Interviewer: The target is a protein containing a cold-shock domain (CSD), and this sequence may be just one domain of it: MPTGTVKWFNTTKGYGFIAPDGGGKDVFVHISAVERSGLTGLADNQKVGYELKEGRDGRQMAGDLTLL

The starting binder is a nanobody of 121 residues, numbered sequentially along the chain: EVQLLESGGGEVQPGGSLRLSCAASGFTFSDEPMHWYRQAPGKQREWVSTIFPGDYTQYASSVKGRFTISRDNAKNTLYLQMSSLRAEDTAVYYCAKARGNDILDPDNYYWGQGTLVTVKP

A model of the two together, with the target as the first chain:
């Protein structure tokens, strides 16, 4: 399971980014994936587990989020 | 009112390069994610690349390593540097932004008029 730390998440704009624990580019996360995971938002610096998913447009994003 | 105007399209040989521009107005450009999409004849519109505030970038797998999205906030201009072009890159290229805060709903985007890129066989 990939893991990372929420860099920031803006509930009003409906998106944010996760810094992967292993390094590399930050991972985009949309509020729809957060809500599908049973969450209402993400806090800055929250540790999370996630899966890389491909959206309808083919863009990669985080899904299946778990607070750690 | 939001206006987006693409330019820089044209004909190019395989392996060639082009730089597309999108002049933007009517919103606070630096605060917004900006997107490039493309549509080949007879195909559905396809996401190409997105740049976010803070210069986080994403690319479709088909263009990763060949295309570079960038922006100049002082000039309110979005760019797409395309290199190593292939015949399958032939399409009308559109710049786009969301109408509201939902950046993943392209049915609710503002779109430019498009600029045609043709890669000759």
């Amino acid at each position: 399971m990939p893991t990372g730390t929420v860099k920031w998440f803006n509930t009003t704009k409906g998106y944010g980014f996760i810094a992967p624990d292993g390094g590399g580019k930050d991972v985009f996360v949309h509020i729809s994936a957060v809500e599908r995971s049973g969450l209402t938002g993400l806090a800055d610096n929250q540790k999370v587990g996630y899966e890389l998913k491909e959206g309808r447009d083919g863009r990669q994003m985080a899904g299946d989020l778990t607070l750690l | 009112e939001v206006q987006l105007l693409e330019s820089g399209g044209g004909e190019v040989q395989p392996g060639g390069s082009l730089r597309l521009s999108c002049a933007a107005s009517g919103f606070t450009f630096s605060d917004e994610p900006m997107h490039w999409y493309r549509q080949a004849p007879g195909k559905q519109r396809e996401w190409v690349s997105t740049i976010f505030p803070g210069d986080y970038t994403q690319y479709a797998s088909s263009v990763k390593g060949r295309f570079t999205i960038s922006r100049d906030n002082a000039k309110n201009t979005l760019y797409l540097q395309m290199s190593s072009l292939r015949a399958e890159d032939t399409a009308v290229y559109y710049c786009a932004k969301a109408r509201g805060n939902d950046i993943l709903d392209p049915d609710n985007y503002y779109w430019g008029q498009g600029t045609l890129v043709t890669v000759k066989p």

What is the site like?

Designer: It centres on the target's strands, where the aromatic Y15, F17 and F28 are joined by H30, R59, Q60 and M61. Loops contribute polar residues such as T12, K13, K25 and D57. Every structure and effect here is computed, not measured.

Interviewer: Would you expect P33→A, in the binder's CDR1, to help it engage the target?

Designer: No, predicted engagement is about the same. The proline rests against target Y15, which alanine hardly reaches. A salt bridge appears between binder D105 and target R56 and may compensate. The starting sequence remains the working design.

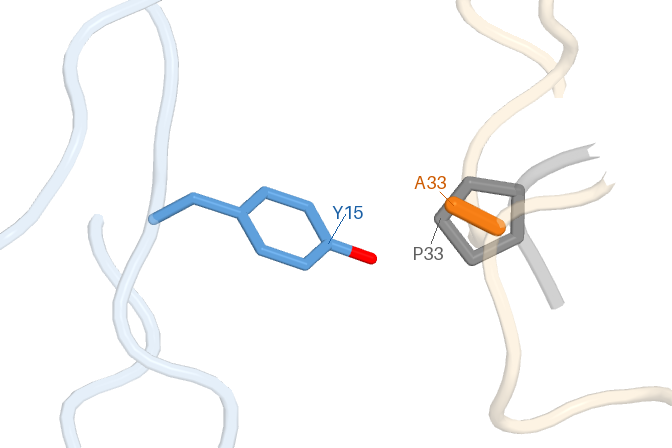
P33→A beside target Y15, with the old side chain gray, the new one orange and the target's residues blue. Here and below, any dashes link polar atoms that lie close in one sampled model; the discussion ignores those that don't recur across predictions.

Interviewer: Would Y56→P, in CDR2, make it bind any differently?

Designer: Essentially no differently, in the prediction. The tyrosine touches target K7 and F17 and hydrogen-bonds to K7. Proline keeps only F17, which suggests the K7 interaction is worth little here. Y56 stays.

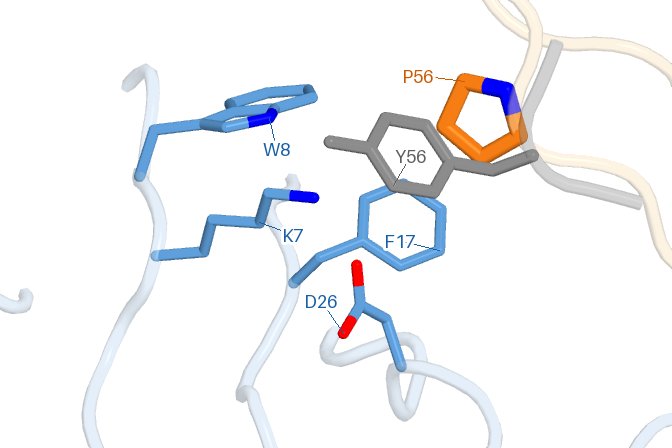
Y56→P with target K7, W8, F17 and D26.

Interviewer: Is the CDR1 mutant D31→E worth synthesizing if I want tighter binding?

Designer: Probably not, as computed binding looks unchanged. The backbone of D31 hydrogen-bonds to target K13, whereas glutamate only grazes that lysine. Binder Y56 also stops leaning on target K7. Neither contact seems essential, and D31 is retained.

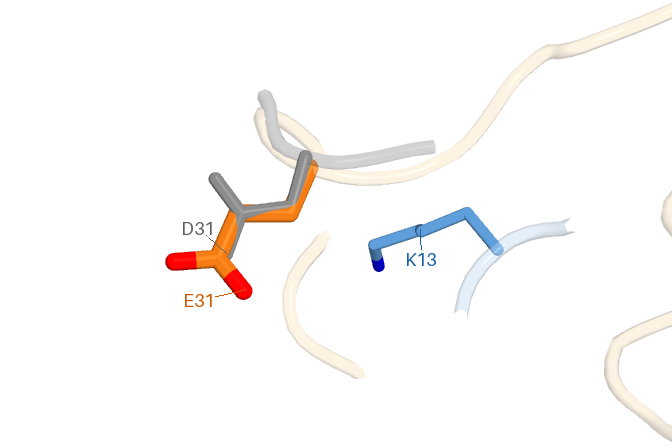
D31→E next to target K13.

Interviewer: What's F52→V, in CDR2, likely to do to binding?

Designer: It is predicted to diminish it. F52 nestles among target Y15, F17 and F28, and valine is probably too short to span those rings. The mutant cannot be placed reliably on the target, though, so its contacts are unknown.

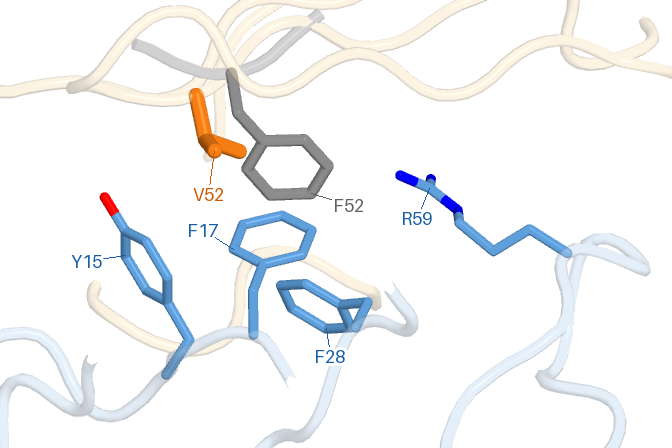
F52→V with target Y15, F17, F28 and R59.

Interviewer: How would you characterise the outcome of T50→W, also in CDR2?

Designer: Greatly improved binding is predicted, and this becomes the working design. Threonine offers a hydrogen bond to target R59, while tryptophan lies against both F28 and R59. A broad indole ring suits an aromatic neighbour and arginine's flat, charged end.

Nearby, binder Y56 leaves target K7 for K25 and F28, and the backbone of binder T57 bonds to K25. Binder Q58 gives up its F28 contact and its hydrogen bond to R59. The benefit may come from this rearrangement as well as the ring itself.

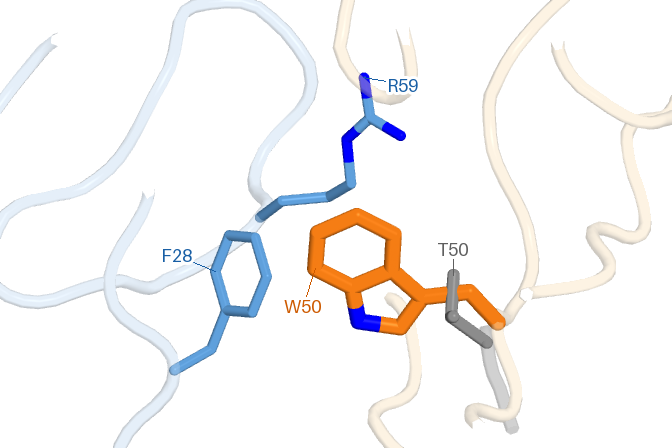
T50→W with target F28 and R59.

Interviewer: Should Q58→M, in CDR2, help engagement?

Designer: No, it is expected to hinder it severely. Glutamine sits against target R59 and Q60 and hydrogen-bonds to the Q60 backbone. Methionine has no amide for that bond and only brushes F28 and Q60. Binder Y56 also loses target F28, and binder L104 loses its backbone bond to R59.

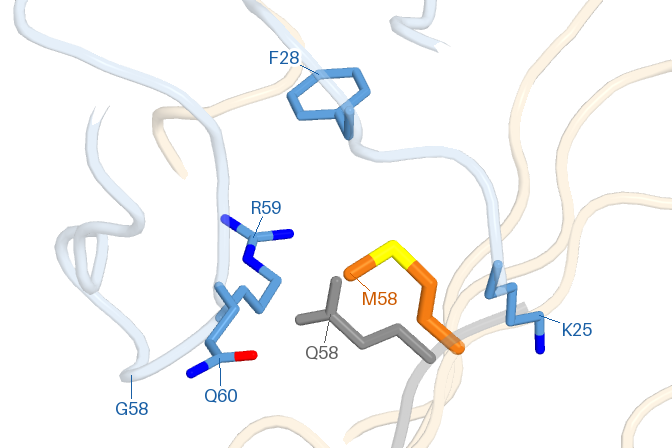
Q58→M among target K25, F28, G58, R59 and Q60.

Interviewer: Would P33→I bind any differently from the working design?

Designer: Yes, more strongly by prediction, so it joins W50 in the working design. Both residues contact target Y15, and the branched hydrophobic isoleucine may fit that ring better. The contacts alone don't explain the gain, since the other changes are losses: binder D31's bond to target K13, and binder Q58's contact with target R59.

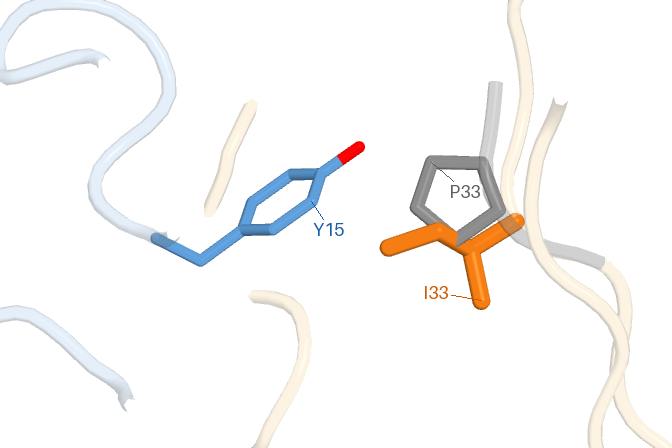
P33→I beside target Y15.

Interviewer: Is L104→F, in CDR3, worth making for tighter binding?

Designer: No, it is predicted to bind worse. Leucine fits against target H30 and M61, with its backbone bonded to R59. Phenylalanine touches all of these plus F28, but the backbone bond goes, and binder I103 comes off target Y15. The ring seems to add contact at the expense of the loop's fit.

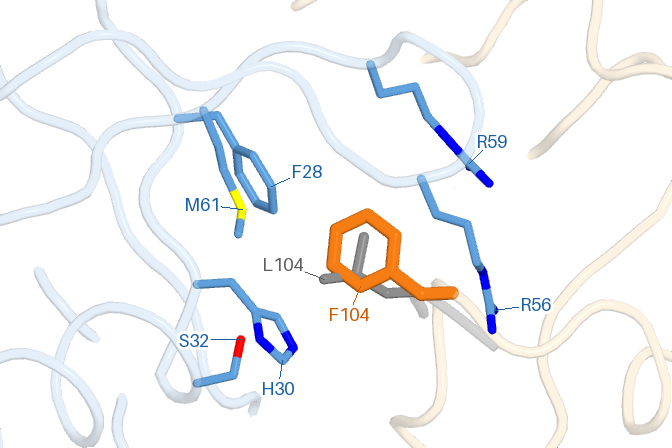
L104→F with nearby target residues, including F28, H30, R59 and M61.

Interviewer: What is Q58→R likely to do?

Designer: Weaken modelled binding sharply. The hydrogen bond to the target's Q60 backbone is traded for one to the D26 backbone, and the arginine lies against target K25, where the positive charges probably repel. Binder Y56 also loses its hold on K25 and F28.

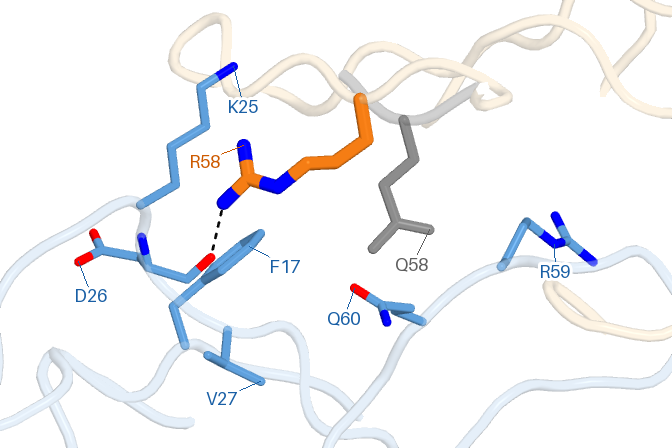
Q58→R with nearby target residues, including K25, D26 and Q60.

Interviewer: Characterise the binding outcome of Y56→Q.

Designer: Impaired binding is the prediction. The tyrosine now spans target F17, K25 and F28. Glutamine retains only F17, and binder T57's backbone bond to K25 disappears. Proline is tolerated here in the starting design, so the tyrosine may matter more in the arrangement that comes with W50, although the two substitutions aren't directly comparable.

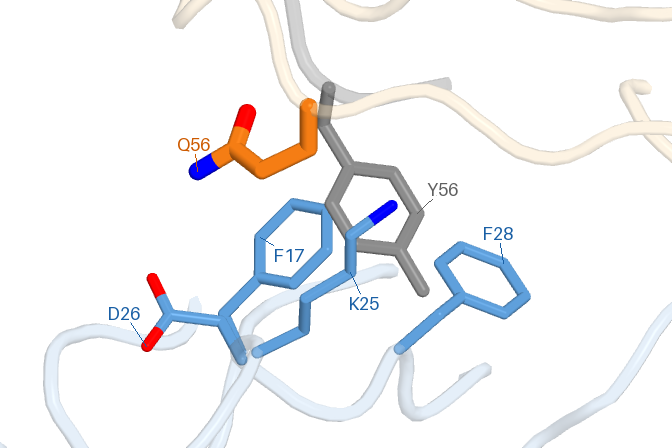
Y56→Q with target F17, K25, D26 and F28.

Interviewer: Would you expect F52→M to help the binder engage?

Designer: No, computed engagement is far poorer. Methionine still reaches target F17 and F28 but misses Y15, and binder Y56 loses F28. Taken with the valine mutant, this suggests that being hydrophobic isn't enough, and that the target's aromatic cluster prefers a broad, flat partner.

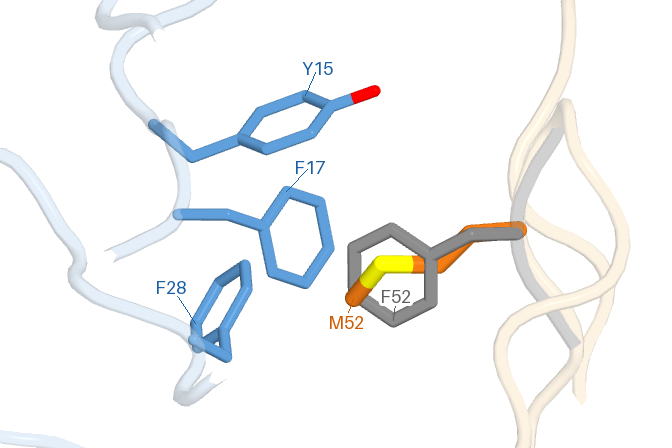
F52→M with target Y15, F17 and F28.

Interviewer: Would L104→T change how it binds?

Designer: Yes, it is expected to bind much more weakly. The small, polar threonine scarcely meets target R59 and M61, and lacks leucine's H30 contact and backbone bond to R59. Binder N101 also slips off target K13. Threonine probably leaves this patch underfilled.

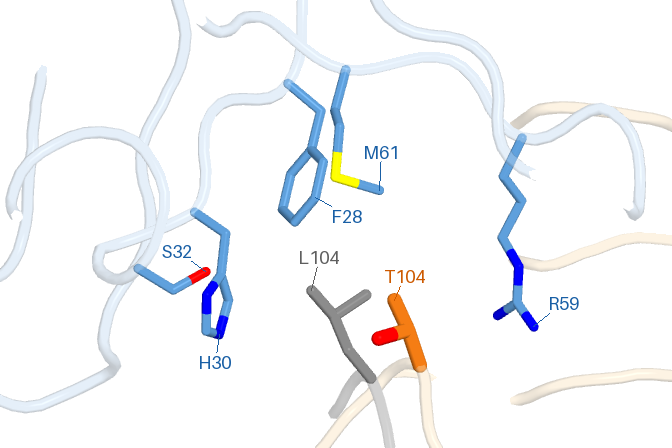
L104→T with target F28, H30, S32, R59 and M61.

Interviewer: Does I103→Y, in CDR3, merit synthesis if affinity is my goal?

Designer: No, its predicted affinity is far lower. Isoleucine tucks against target Y15, F28 and H30. Tyrosine keeps Y15 and the backbone bond to target R59, and adds a hydrogen bond to the K13 backbone, but it loses F28 and H30. A polar bond at the edge apparently cannot replace that central packing.

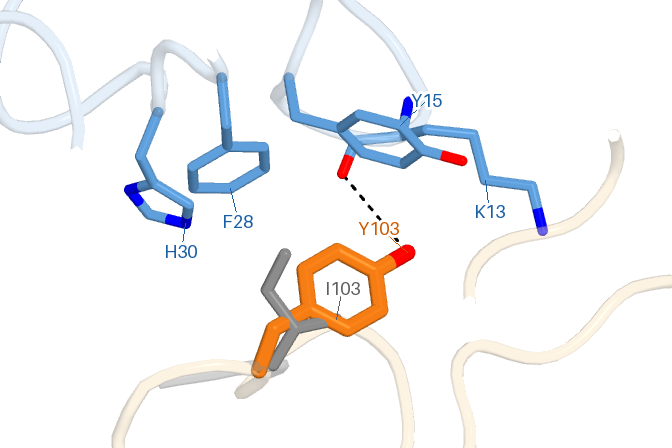
I103→Y with target K13, Y15, F28 and H30.

Interviewer: What's the likely effect of W50→T?

Designer: A large drop in predicted binding. Restoring threonine brings back its hydrogen bond to target R59 but removes the ring's packing against F28 and R59. Binder Y56 loses target K25 and F28, and binder T57 loses its K25 bond. Those contacts arrive and leave with tryptophan, which supports the idea that it organises this part of CDR2.

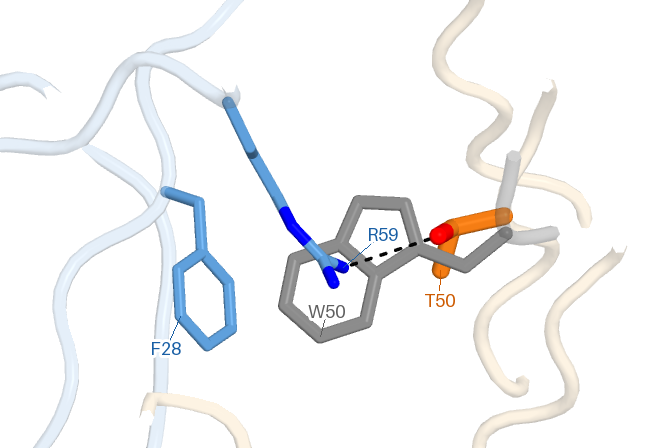
W50→T with target F28 and R59.

Interviewer: How would you describe the outcome of P53→M, in CDR2?

Designer: Badly impaired binding, as modelled. Either residue only skims target Y15, so direct contact doesn't account for it. Binder Y56 shifts from target K25 and F28 to W8, hinting that the rigid proline holds the loop in a useful shape.

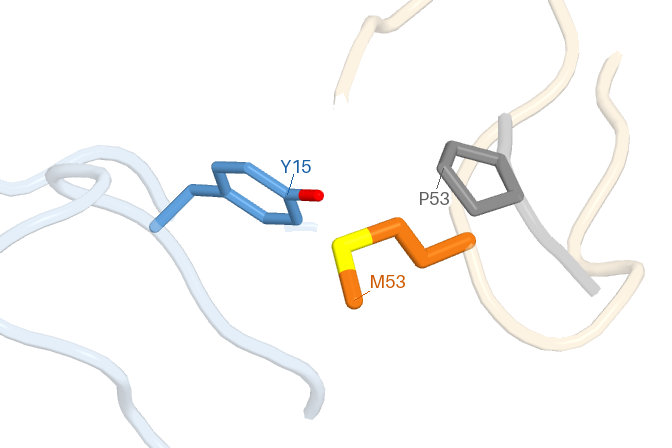
P53→M near target Y15.

Interviewer: Do you expect N101→L, in CDR3, to aid engagement?

Designer: No, it is predicted to hinder it. Asparagine hydrogen-bonds to the backbone of target T12 and rests on K13. Leucine keeps K13 and gains a bond from its own backbone to target H30, but its side chain cannot bond to T12. That loss plausibly explains the decline.

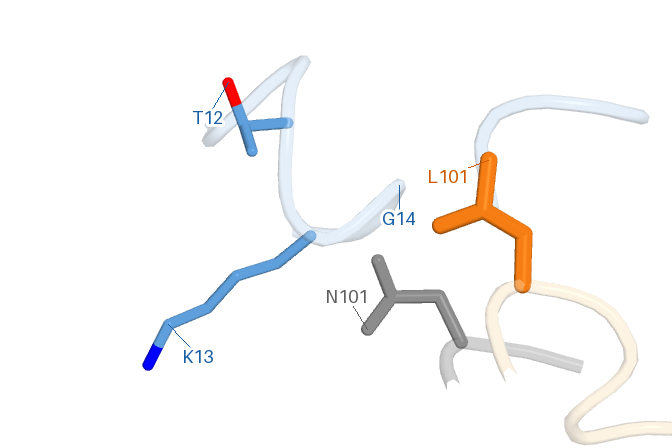
N101→L with target T12, K13 and G14.

Interviewer: Would Q58→F leave binding any different?

Designer: Yes, weaker in the prediction. The ring settles on target F17 and K25 instead of Q60, and binder Y56 loses K25 and F28. The penalty is milder than with methionine or arginine, but all three forfeit the Q60 backbone bond, which points to glutamine's amide as the useful feature.

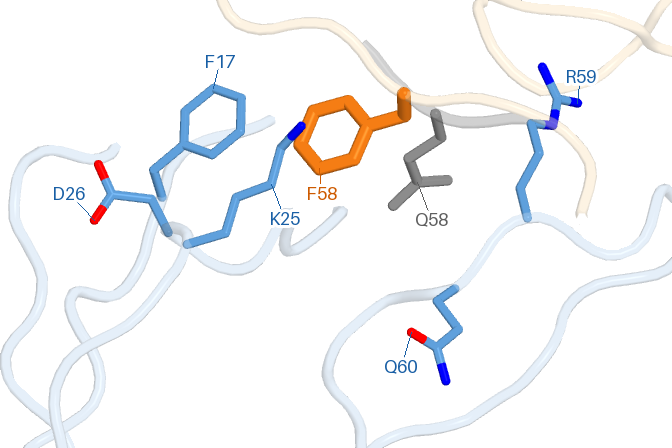
Q58→F with target F17, K25, D26, R59 and Q60.

Interviewer: Is L104→W worth synthesizing for a tighter grip?

Designer: No, computed binding is far worse. Like phenylalanine, tryptophan contacts target F28, H30, R59 and M61, while the backbone bond to R59 and binder I103's contact with target Y15 are lost. Binder N101 also lets go of target T12 and K13. With threonine faring poorly too, the position seems to suit a medium-sized hydrophobic side chain.

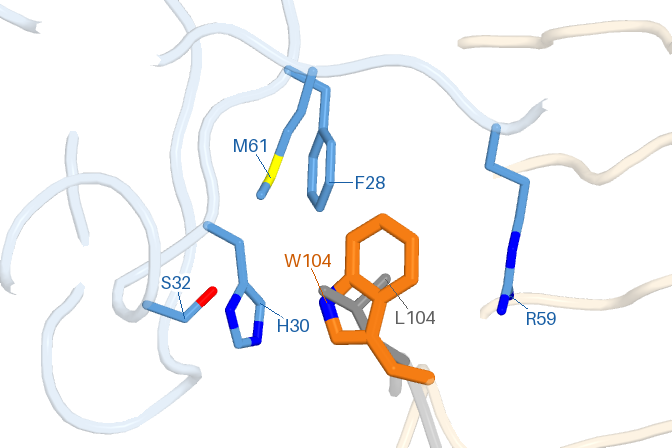
L104→W with target F28, H30, S32, R59 and M61.

Interviewer: Which design comes out best overall?

Designer: The one carrying P33→I/T50→W. It is predicted to bind far better than the start, and its interface is modelled with confidence. Its sequence is: EVQLLESGGGEVQPGGSLRLSCAASGFTFSDEIMHWYRQAPGKQREWVSWIFPGDYTQYASSVKGRFTISRDNAKNTLYLQMSSLRAEDTAVYYCAKARGNDILDPDNYYWGQGTLVTVKP

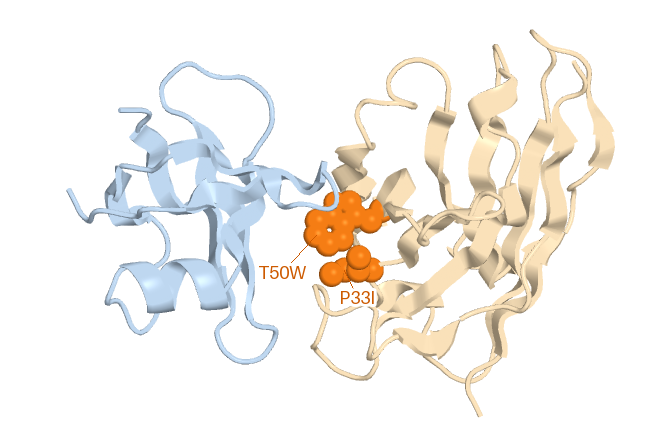
The whole final complex, with the target pale blue, the binder pale orange and the side chains from P33→I/T50→W as orange spheres.

Interviewer: So what does this target want from a binder?

Designer: The predictions favor well-fitted hydrophobic cover for its aromatic face. In CDR2, that means aromatic side chains: W50 against target F28 and R59, F52 across Y15, F17 and F28, and Y56 over F17, K25 and F28. Aliphatic binder residues complete the cover, with I33 on target Y15, I103 on Y15, F28 and H30, and L104 on H30 and M61. The binder's framework W47 also lies along target D57, G58 and R59, though no mutant tests it.

Around that core, they favor amides that reach the target's backbone, from binder Q58 to Q60 and from binder N101 to T12, and they favor keeping binder P53, probably for loop shape. They argue against removing the rings at binder positions 50 and 52, putting aromatics at 103 or 104, shrinking 104 to a polar residue, or placing a positive charge beside target K25. A side chain that touches more of the target can still lower predicted binding, apparently when it disturbs its neighbours' contacts.